Side-chain substitutions in a minibinder designed against MraZ

The target was the transcriptional regulator MraZ from Nitrospiria: MFAGQYYCKIDEKGRFVVPSPIREEIEIHGNSLMFLKGQDMPVSAYTNPEWAKILENAKQSLDENQRRLFMYHMVSEASASEMDKAGRILIPGRFRKLVPVDEDQEVVLVGMFHRLEVWNPSEWRRFVHVNEDTFEHSMSKIQSLL

The starting minibinder, which served as the first template, was: SERERERRRKEIEGKIADTNRKIEEAKRRFKESGDDKEQLELADEYDALQKLLVKYQFELVLVNQ

Structure prediction before any mutation:
């Protein structure tokens, strides 16, 4: 299960060092991540067991045409990347638009329990800022229940 | 029994590599197929291979304990 926010440098090949709080979770679940682009930013990444659950849910929830379209998109848009001996994972080339043009070369990893999300730092800051009032309202409601 | 553990590890790693190769082939065949029925069969094969991969990866964790 993934949690937290981690700013990670991307090297010239598009690899990031996996932050130690989440490294063991990846290691014990196949030492790789399956990357998938959602509708918008961010890019999502799943461990192999979580990916297998998504496939099973799709098989049970989708009709034959929907499942074929799902698989077509997954085969075309999903890419696995293994963690190397130095603890680095490559972000597949089709997702590297998340890498800033200038000198910072960073991404934000956001733990979303069953997945990681990979964000451009500027887009992440904008997302948090745009949704600030919604976050405040939601947190007040949650705290009133405690 | 470190030698025996290393032999088991290599066997499981071989199964993982073979499973990954079959996954890539199923993906390739799916993309190249022009037949809806064949694509559904390949989707089922892909799903089964992904479950098999999880199984072997779990076995590798157990060997490394």
């Amino acid at each position: 299960m993934f949690a937290g926010q981690y700013y990670c440098k991307i090297d010239e090949k598009g690899r990031f060092v996996v932050p130690s709080p989440i490294r063991e979770e990846i290691e014990i679940h196949g030492n790789s991540l399956m990357f998938l682009k959602g509708q918008d930013m961010p890019v999502s990444a799943y461990t192999n067991p979580e990916w297998a659950k998504i496939l099973e849910n799709a098989k049970q929830s989708l009709d034959e045409n929907q499942r074929r379209l799902f698989m077509y998109h997954m085969v075309s848009e999903a890419s696995a990347s293994e963690m190397d001996k130095a603890g680095r994972i490559l972000i597949p080339g089709r997702f590297r638009k998340l890498v800033p043009v200038d000198e910072d070369q960073e991404v934000v990893l956001v733990g979303m329990f069953h997945r990681l999300e990979v964000w451009n730092p500027s887009e992440w800051r904008r997302f948090v800022h745009v949704n600030e009032d919604t976050f405040e309202h939601s947190m007040s409601k949650i705290q009133s229940l405690l | 029994s470190e030698r025996e553990r290393e032999r088991r590890r290599k066997e499981i790693e071989g199964k993982i590599a073979d499973t990954n190769r079959k996954i890539e082939e199923a993906k390739r065949r799916f993309k190249e197929s022009g037949d809806d029925k064949e694509q559904l069969e390949l989707a089922d094969e892909y799903d089964a291979l992904q479950k098999l991969l999880v199984k072997y990866q779990f076995e590798l964790v157990l060997v490394n304990q």

Nothing was measured in the laboratory; all structures and outcomes were computational predictions.

The first variant, A43F in binder helix 2, left predicted affinity essentially unchanged. Alanine had touched only target M71, whereas phenylalanine also reached K59, R67 and F70. Binder D44, however, lost its salt bridges to target K59 and R67, which may have cancelled the added packing. The template was retained.

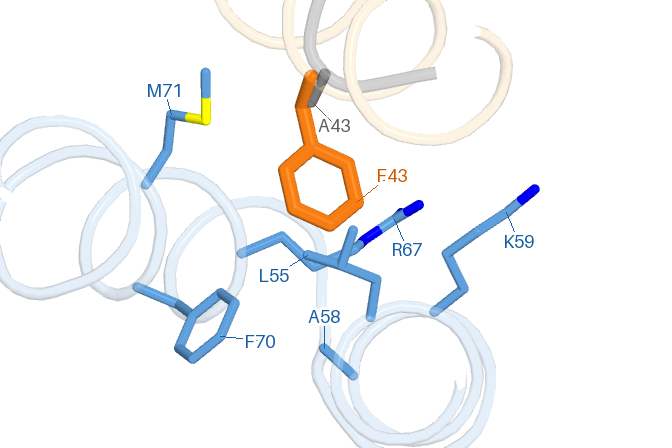
A43F, with the old side chain gray, the new one orange, and target residues including K59, R67, F70 and M71 blue. The close-ups each come from a single predicted structure, whose polar contacts are dashed; a bond that most other predictions lack is treated as absent in the text.

G14A, in helix 1, was predicted to be tolerated but brought no gain and was not kept. Alanine generally suits a helix better than glycine, but neither residue made lasting contact with the target.

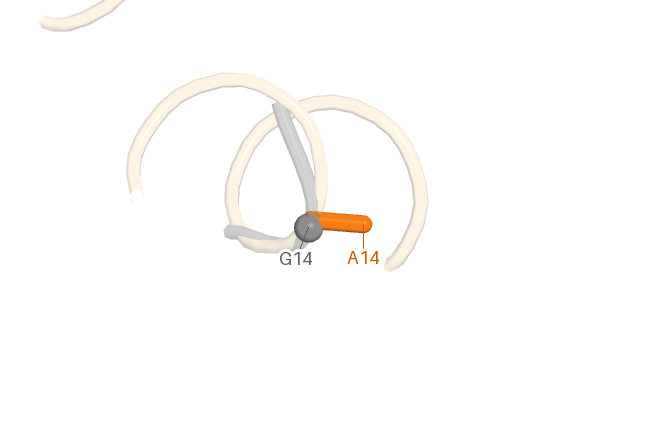
G14A, with no target residue near enough to be drawn.

K27Q/Y46Q came out far behind in the prediction. In the template, K27 in helix 1 lay against target V75, while Y46 in helix 2 hydrogen-bonded to target W51 and packed against L55 and M71. The variant could not be placed reliably. Losing the aromatic ring was a plausible cause, although neither substitution was isolated.

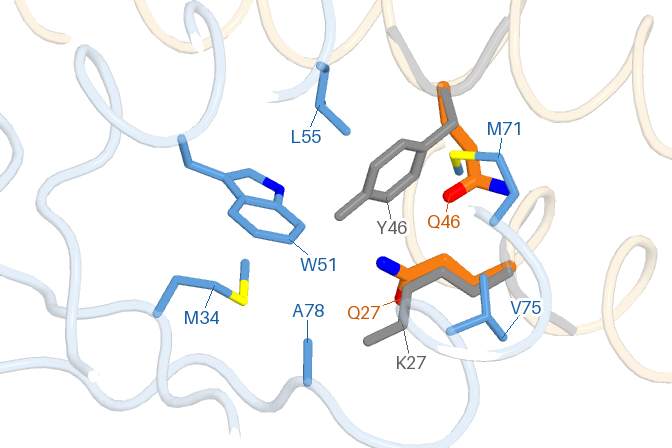
K27Q/Y46Q overlaid on the template's pose, near target W51, L55, M71 and V75.

K27L/F30M was computed to be strongly unfavorable. Both helix 1 residues had touched target V75, and binder F30 had also rested on target R68, M71 and Y72. No dependable binding mode emerged, perhaps because flexible methionine replaced a broad, rigid ring.

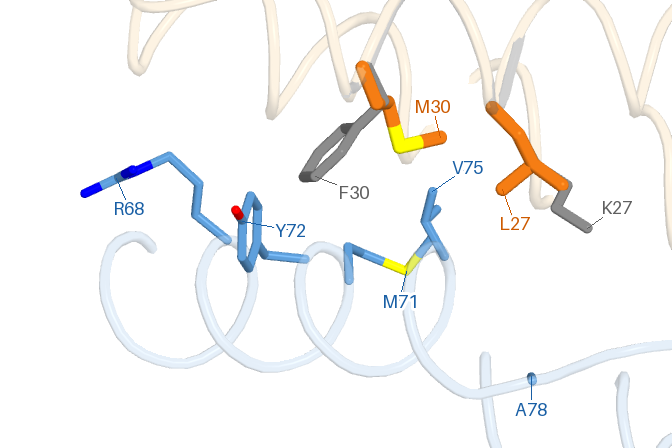
K27L/F30M overlaid on the template's pose, near target R68, M71, Y72 and V75.

With Q39M, in helix 2, predicted affinity fell sharply. The glutamine had both packed against target R68 and hydrogen-bonded to it. Methionine is similar in size but lacks the amide, so the uncertain placement of this variant suggested that the polar contact mattered.

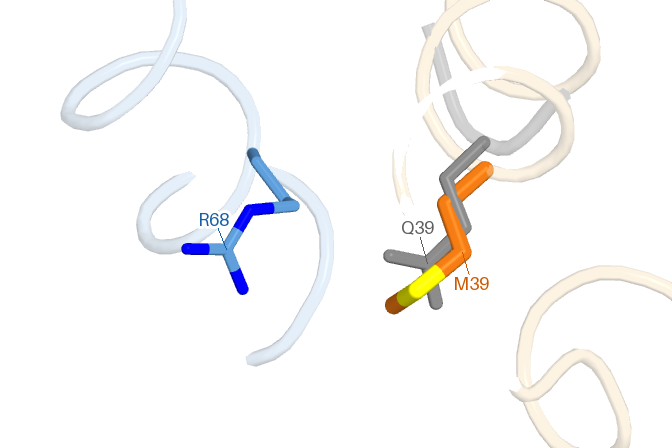
Q39M beside target R68.

K31F/L40V was predicted to be severely damaging. Binder K31 in helix 1 had touched target V75, and binder L40 in helix 2 had lain against target E64 and R68. The ring may have crowded its site, or the shorter valine may have lost packing, but there was no trustworthy model of the complex to decide.

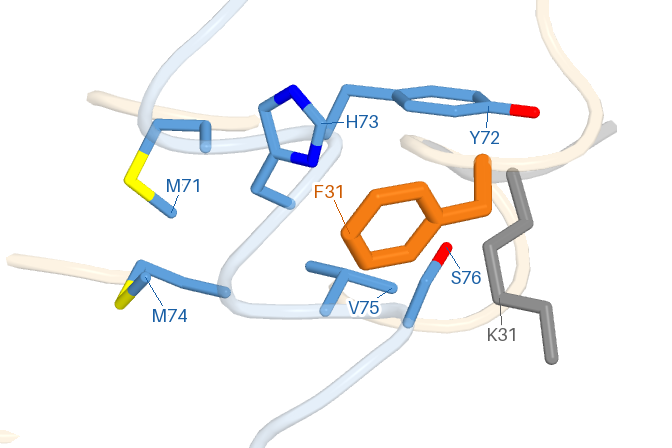
K31F overlaid on the template's pose, near target Y72, V75 and S76.

F30M/K37I came out far behind the template, with no reliably predicted position on the target. Binder K37, in helix 2, had made no steady contact. Suspicion therefore fell on F30M, which again removed the ring from target M71 and Y72, though it was never tested alone.

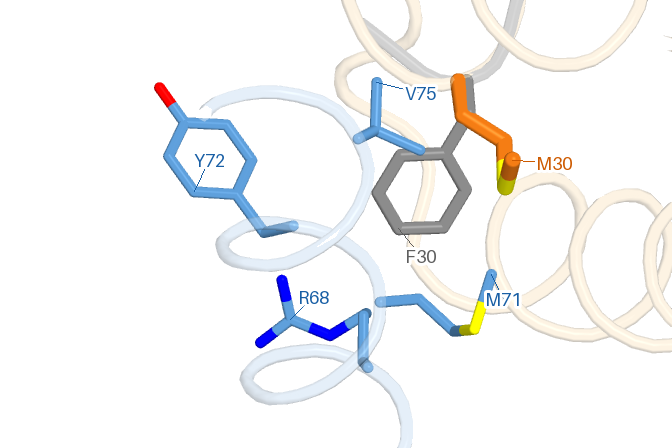
F30M overlaid on the template's pose, near target R68, M71, Y72 and V75.

A43F/D47T came out ahead in the prediction and became the template. Binder F43 again spanned target K59, R67, F70 and M71. One helical turn away, position 47 exchanged a salt bridge to target R67 for packing against L55, and binder D44 this time lost only its bridge to target K59. Since A43F alone had been neutral, D47T made the difference in this background, possibly because a small, uncharged side chain fitted better beside the ring and the target's leucine.

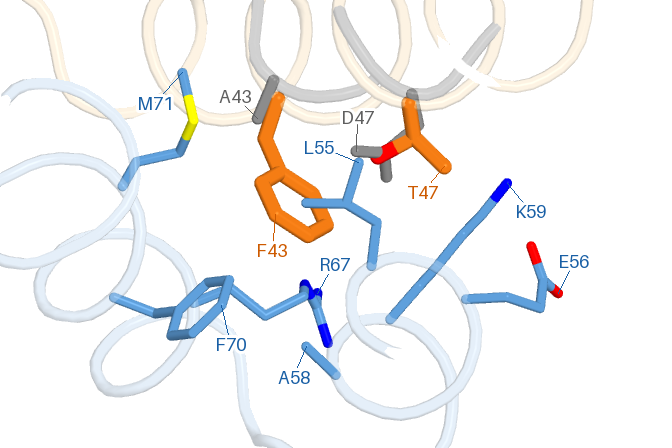
A43F/D47T with target L55, K59, R67, F70 and M71.

A48E, in helix 2, was computed to be neutral and was not adopted. The alanine had made no stable contact, and the glutamate came near the like charge of target E56 at no evident cost.

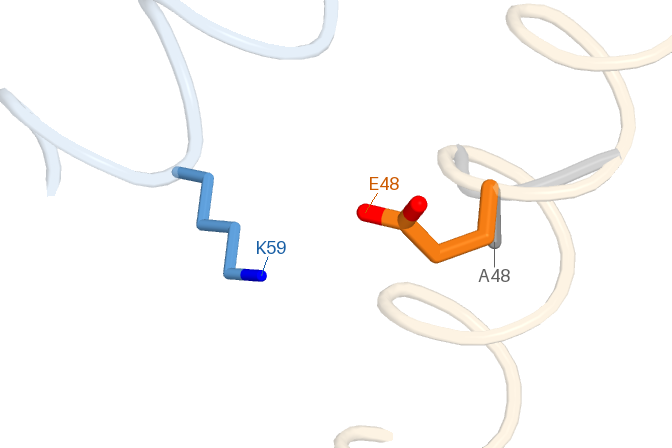
A48E beside target K59.

Predicted affinity fell steeply with F30Y/L53I. Binder F30 had packed against target M71 and Y72; tyrosine kept M71 and hydrogen-bonded to the backbone of target R68, but lost Y72. Binder position 53 only grazed target N48 with either residue, so displacement of the ring by its new hydroxyl seemed the likelier explanation.

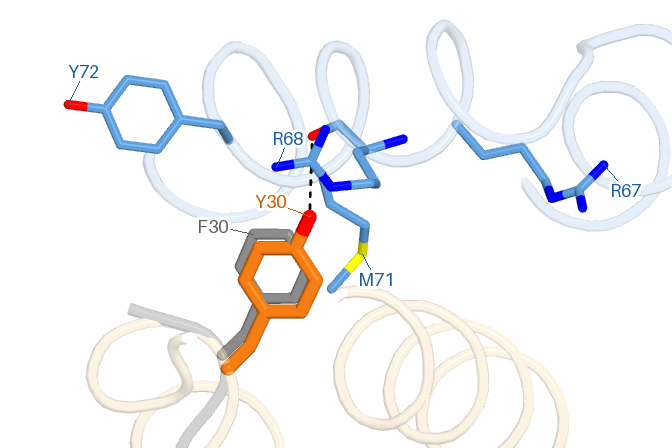
F30Y with target R67, R68, M71 and Y72.

Q50E/Q57V, in helix 2, was computed to be highly unfavorable. Binder Q50 had rested on target W51 and L55, and binder Q57 had touched target G30 and hydrogen-bonded to N48. The variant found no well-defined orientation, which could have reflected a charge placed against nonpolar residues, the missing amide at 57, or both.

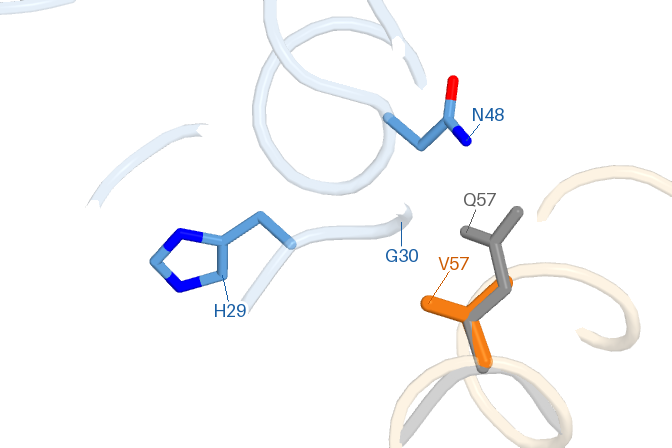
Q57V overlaid on the template's pose, near target H29, G30 and N48.

K27M/F43N was predicted to be very damaging and gave no credible complex. Methionine could not reproduce the hydrogen bond from binder K27 to the backbone of target A78. Small, polar asparagine was also probably a poor substitute for the ring lying against target F70 and M71.

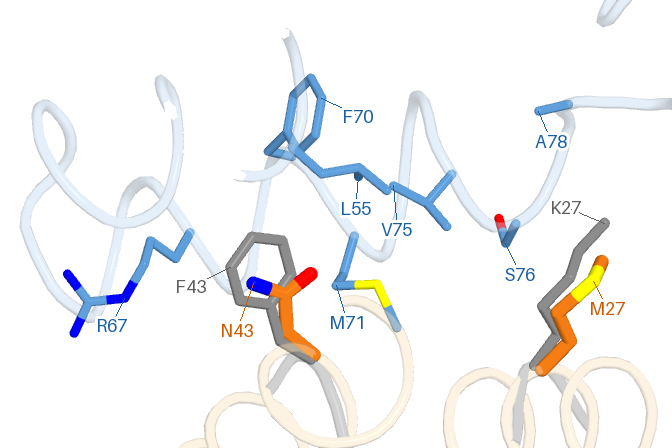
K27M/F43N overlaid on the template's pose, near target F70, M71, S76 and A78.

With K27L/R28K, predicted affinity rose, and both substitutions entered the template. Position 27 gave up target S76 and the hydrogen bond to A78 for glancing contact with M71 and V75, while binder position 28 stayed off the interface. Leucine may have suited these nonpolar neighbors, but such light contacts did not clearly explain the gain. The result also pointed further toward F30M as the liability in K27L/F30M.

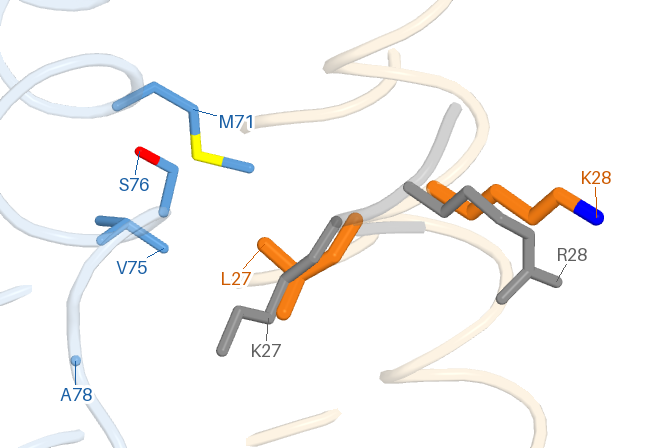
K27L/R28K with target M71, V75, S76 and A78.

Y46L/K51D came out far behind in the prediction. Binder Y46 had hydrogen-bonded to target W51 and packed against W51, L55 and V75, whereas leucine reached only M71. At binder position 51, a salt bridge to target E56 became an encounter between like charges. Either change could have been costly, and new contacts from binder F43 and Q50 did not compensate.

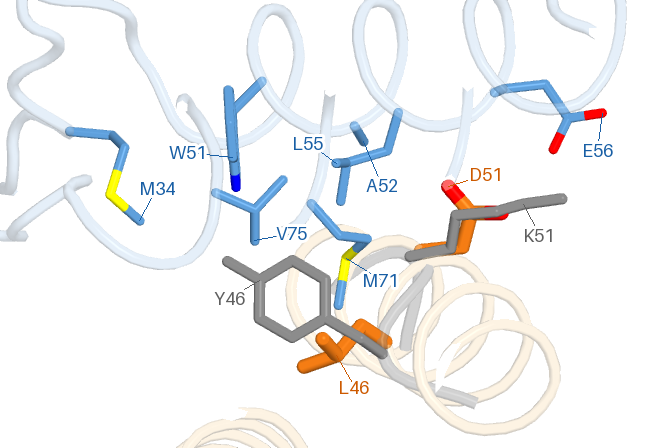
Y46L/K51D with target W51, L55, E56, M71 and V75.

T47D/V54A was predicted to be strongly damaging. The restored aspartate lost threonine's packing against target L55 and, although it paired with K59, sat close to acidic E56. Farther along helix 2, valine had covered target N48 and P49, but alanine merely brushed P49. Repulsion and lost packing may both have contributed.

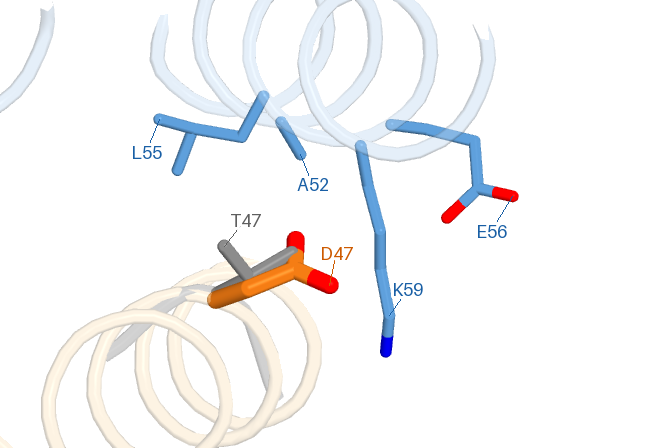
T47D with target A52, L55, E56 and K59.

Q50I was predicted to be advantageous and was carried into the template. Isoleucine kept glutamine's contacts with target W51 and L55 and added A52. All three are nonpolar, so a branched hydrocarbon probably matched this patch better than an amide had.

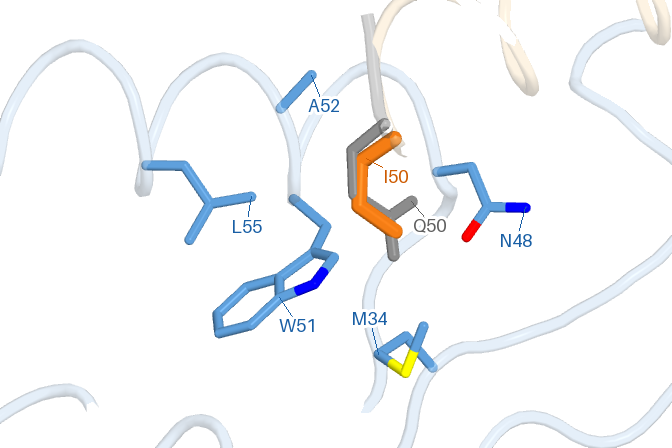
Q50I with target W51, A52 and L55.

L27K/R29A came out level in the prediction, leaving the template unchanged. Lysine traded leucine's contact with target V75 for S76 and the backbone of A78, and binder position 29 made no steady contact either way. This cautioned against crediting leucine alone for the gain from K27L/R28K.

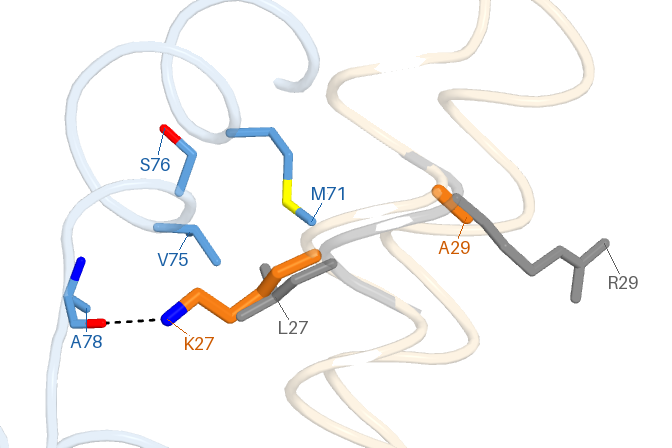
L27K/R29A with target M71, V75, S76 and A78.

Predicted affinity fell with F30N/F43M. Asparagine only skimmed target M71 and S76, where the ring had packed against M71 and Y72. Binder Q39 also lost target Y72, and binder L40 lost target R68. Methionine at 43 preserved most contacts, exchanging target L55 for A58, which suggested that position 30 bore more of the cost.

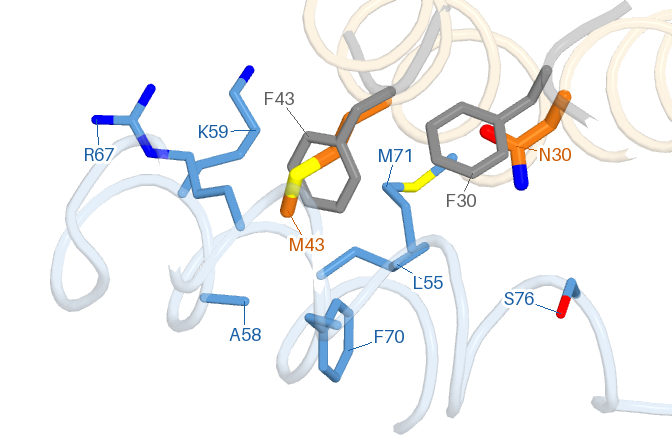
F30N/F43M with target A58, K59, R67, F70, M71 and S76.

F43Y/D44E was computed to be unfavorable. Tyrosine retained phenylalanine's packing and added a hydrogen bond to the backbone of target L55, and glutamate formed a salt bridge with target K59, which aspartate had scarcely reached. These contacts did not account for the decline.

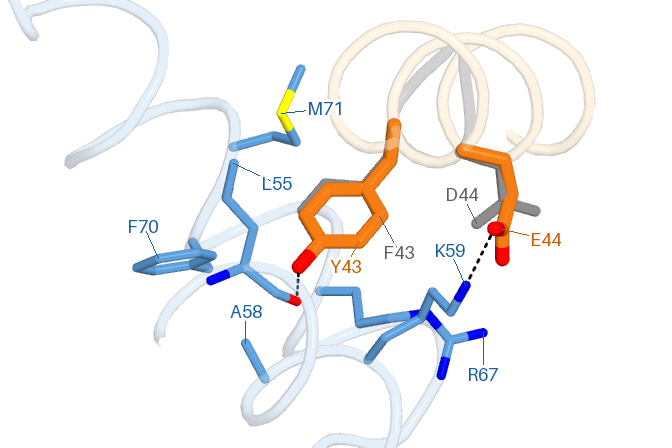
F43Y/D44E with target L55, K59, R67, F70 and M71.

The best design carried K27L/R28K/A43F/D47T/Q50I and came out far ahead of the starting design, with a confidently predicted interface: SERERERRRKEIEGKIADTNRKIEEALKRFKESGDDKEQLELFDEYTALIKLLVKYQFELVLVNQ

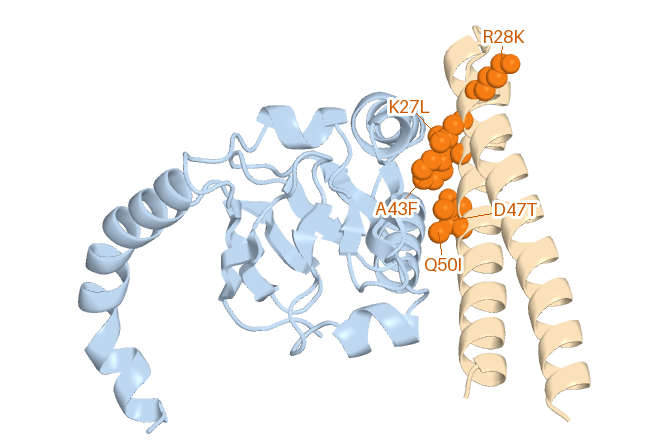
The final complex, with the target pale blue, the binder pale orange and the substituted side chains as orange spheres.

Overall, the predictions favored a binder that covered the target's nonpolar surface with aromatic and branched side chains. Binder F30 lay on target M71 and Y72, binder F43 on target L55, K59, R67, F70 and M71, and binder Y46 on target W51, L55 and V75, with a hydrogen bond to W51. The best-isolated gains came from uncharged threonine at 47, in the presence of F43, and hydrophobic isoleucine at 50. Binder L40, V54 and V61 extended the packing, while position 27 accepted leucine or lysine.

Around this core, the favored design kept amides at binder Q39 and Q57, hydrogen-bonded to target Y72 and N48, and charges at binder D36 and K51, paired with target R68 and E56. The predictions argued directly against methionine at 39. With less certainty, because the substitutions came in pairs, they argued against replacing the binder's rings at 30, 43 or 46, even by adding a hydroxyl to either phenylalanine, against acidic residues at 47, 50 or 51, and against shortening the side chains at 40, 54 or 57.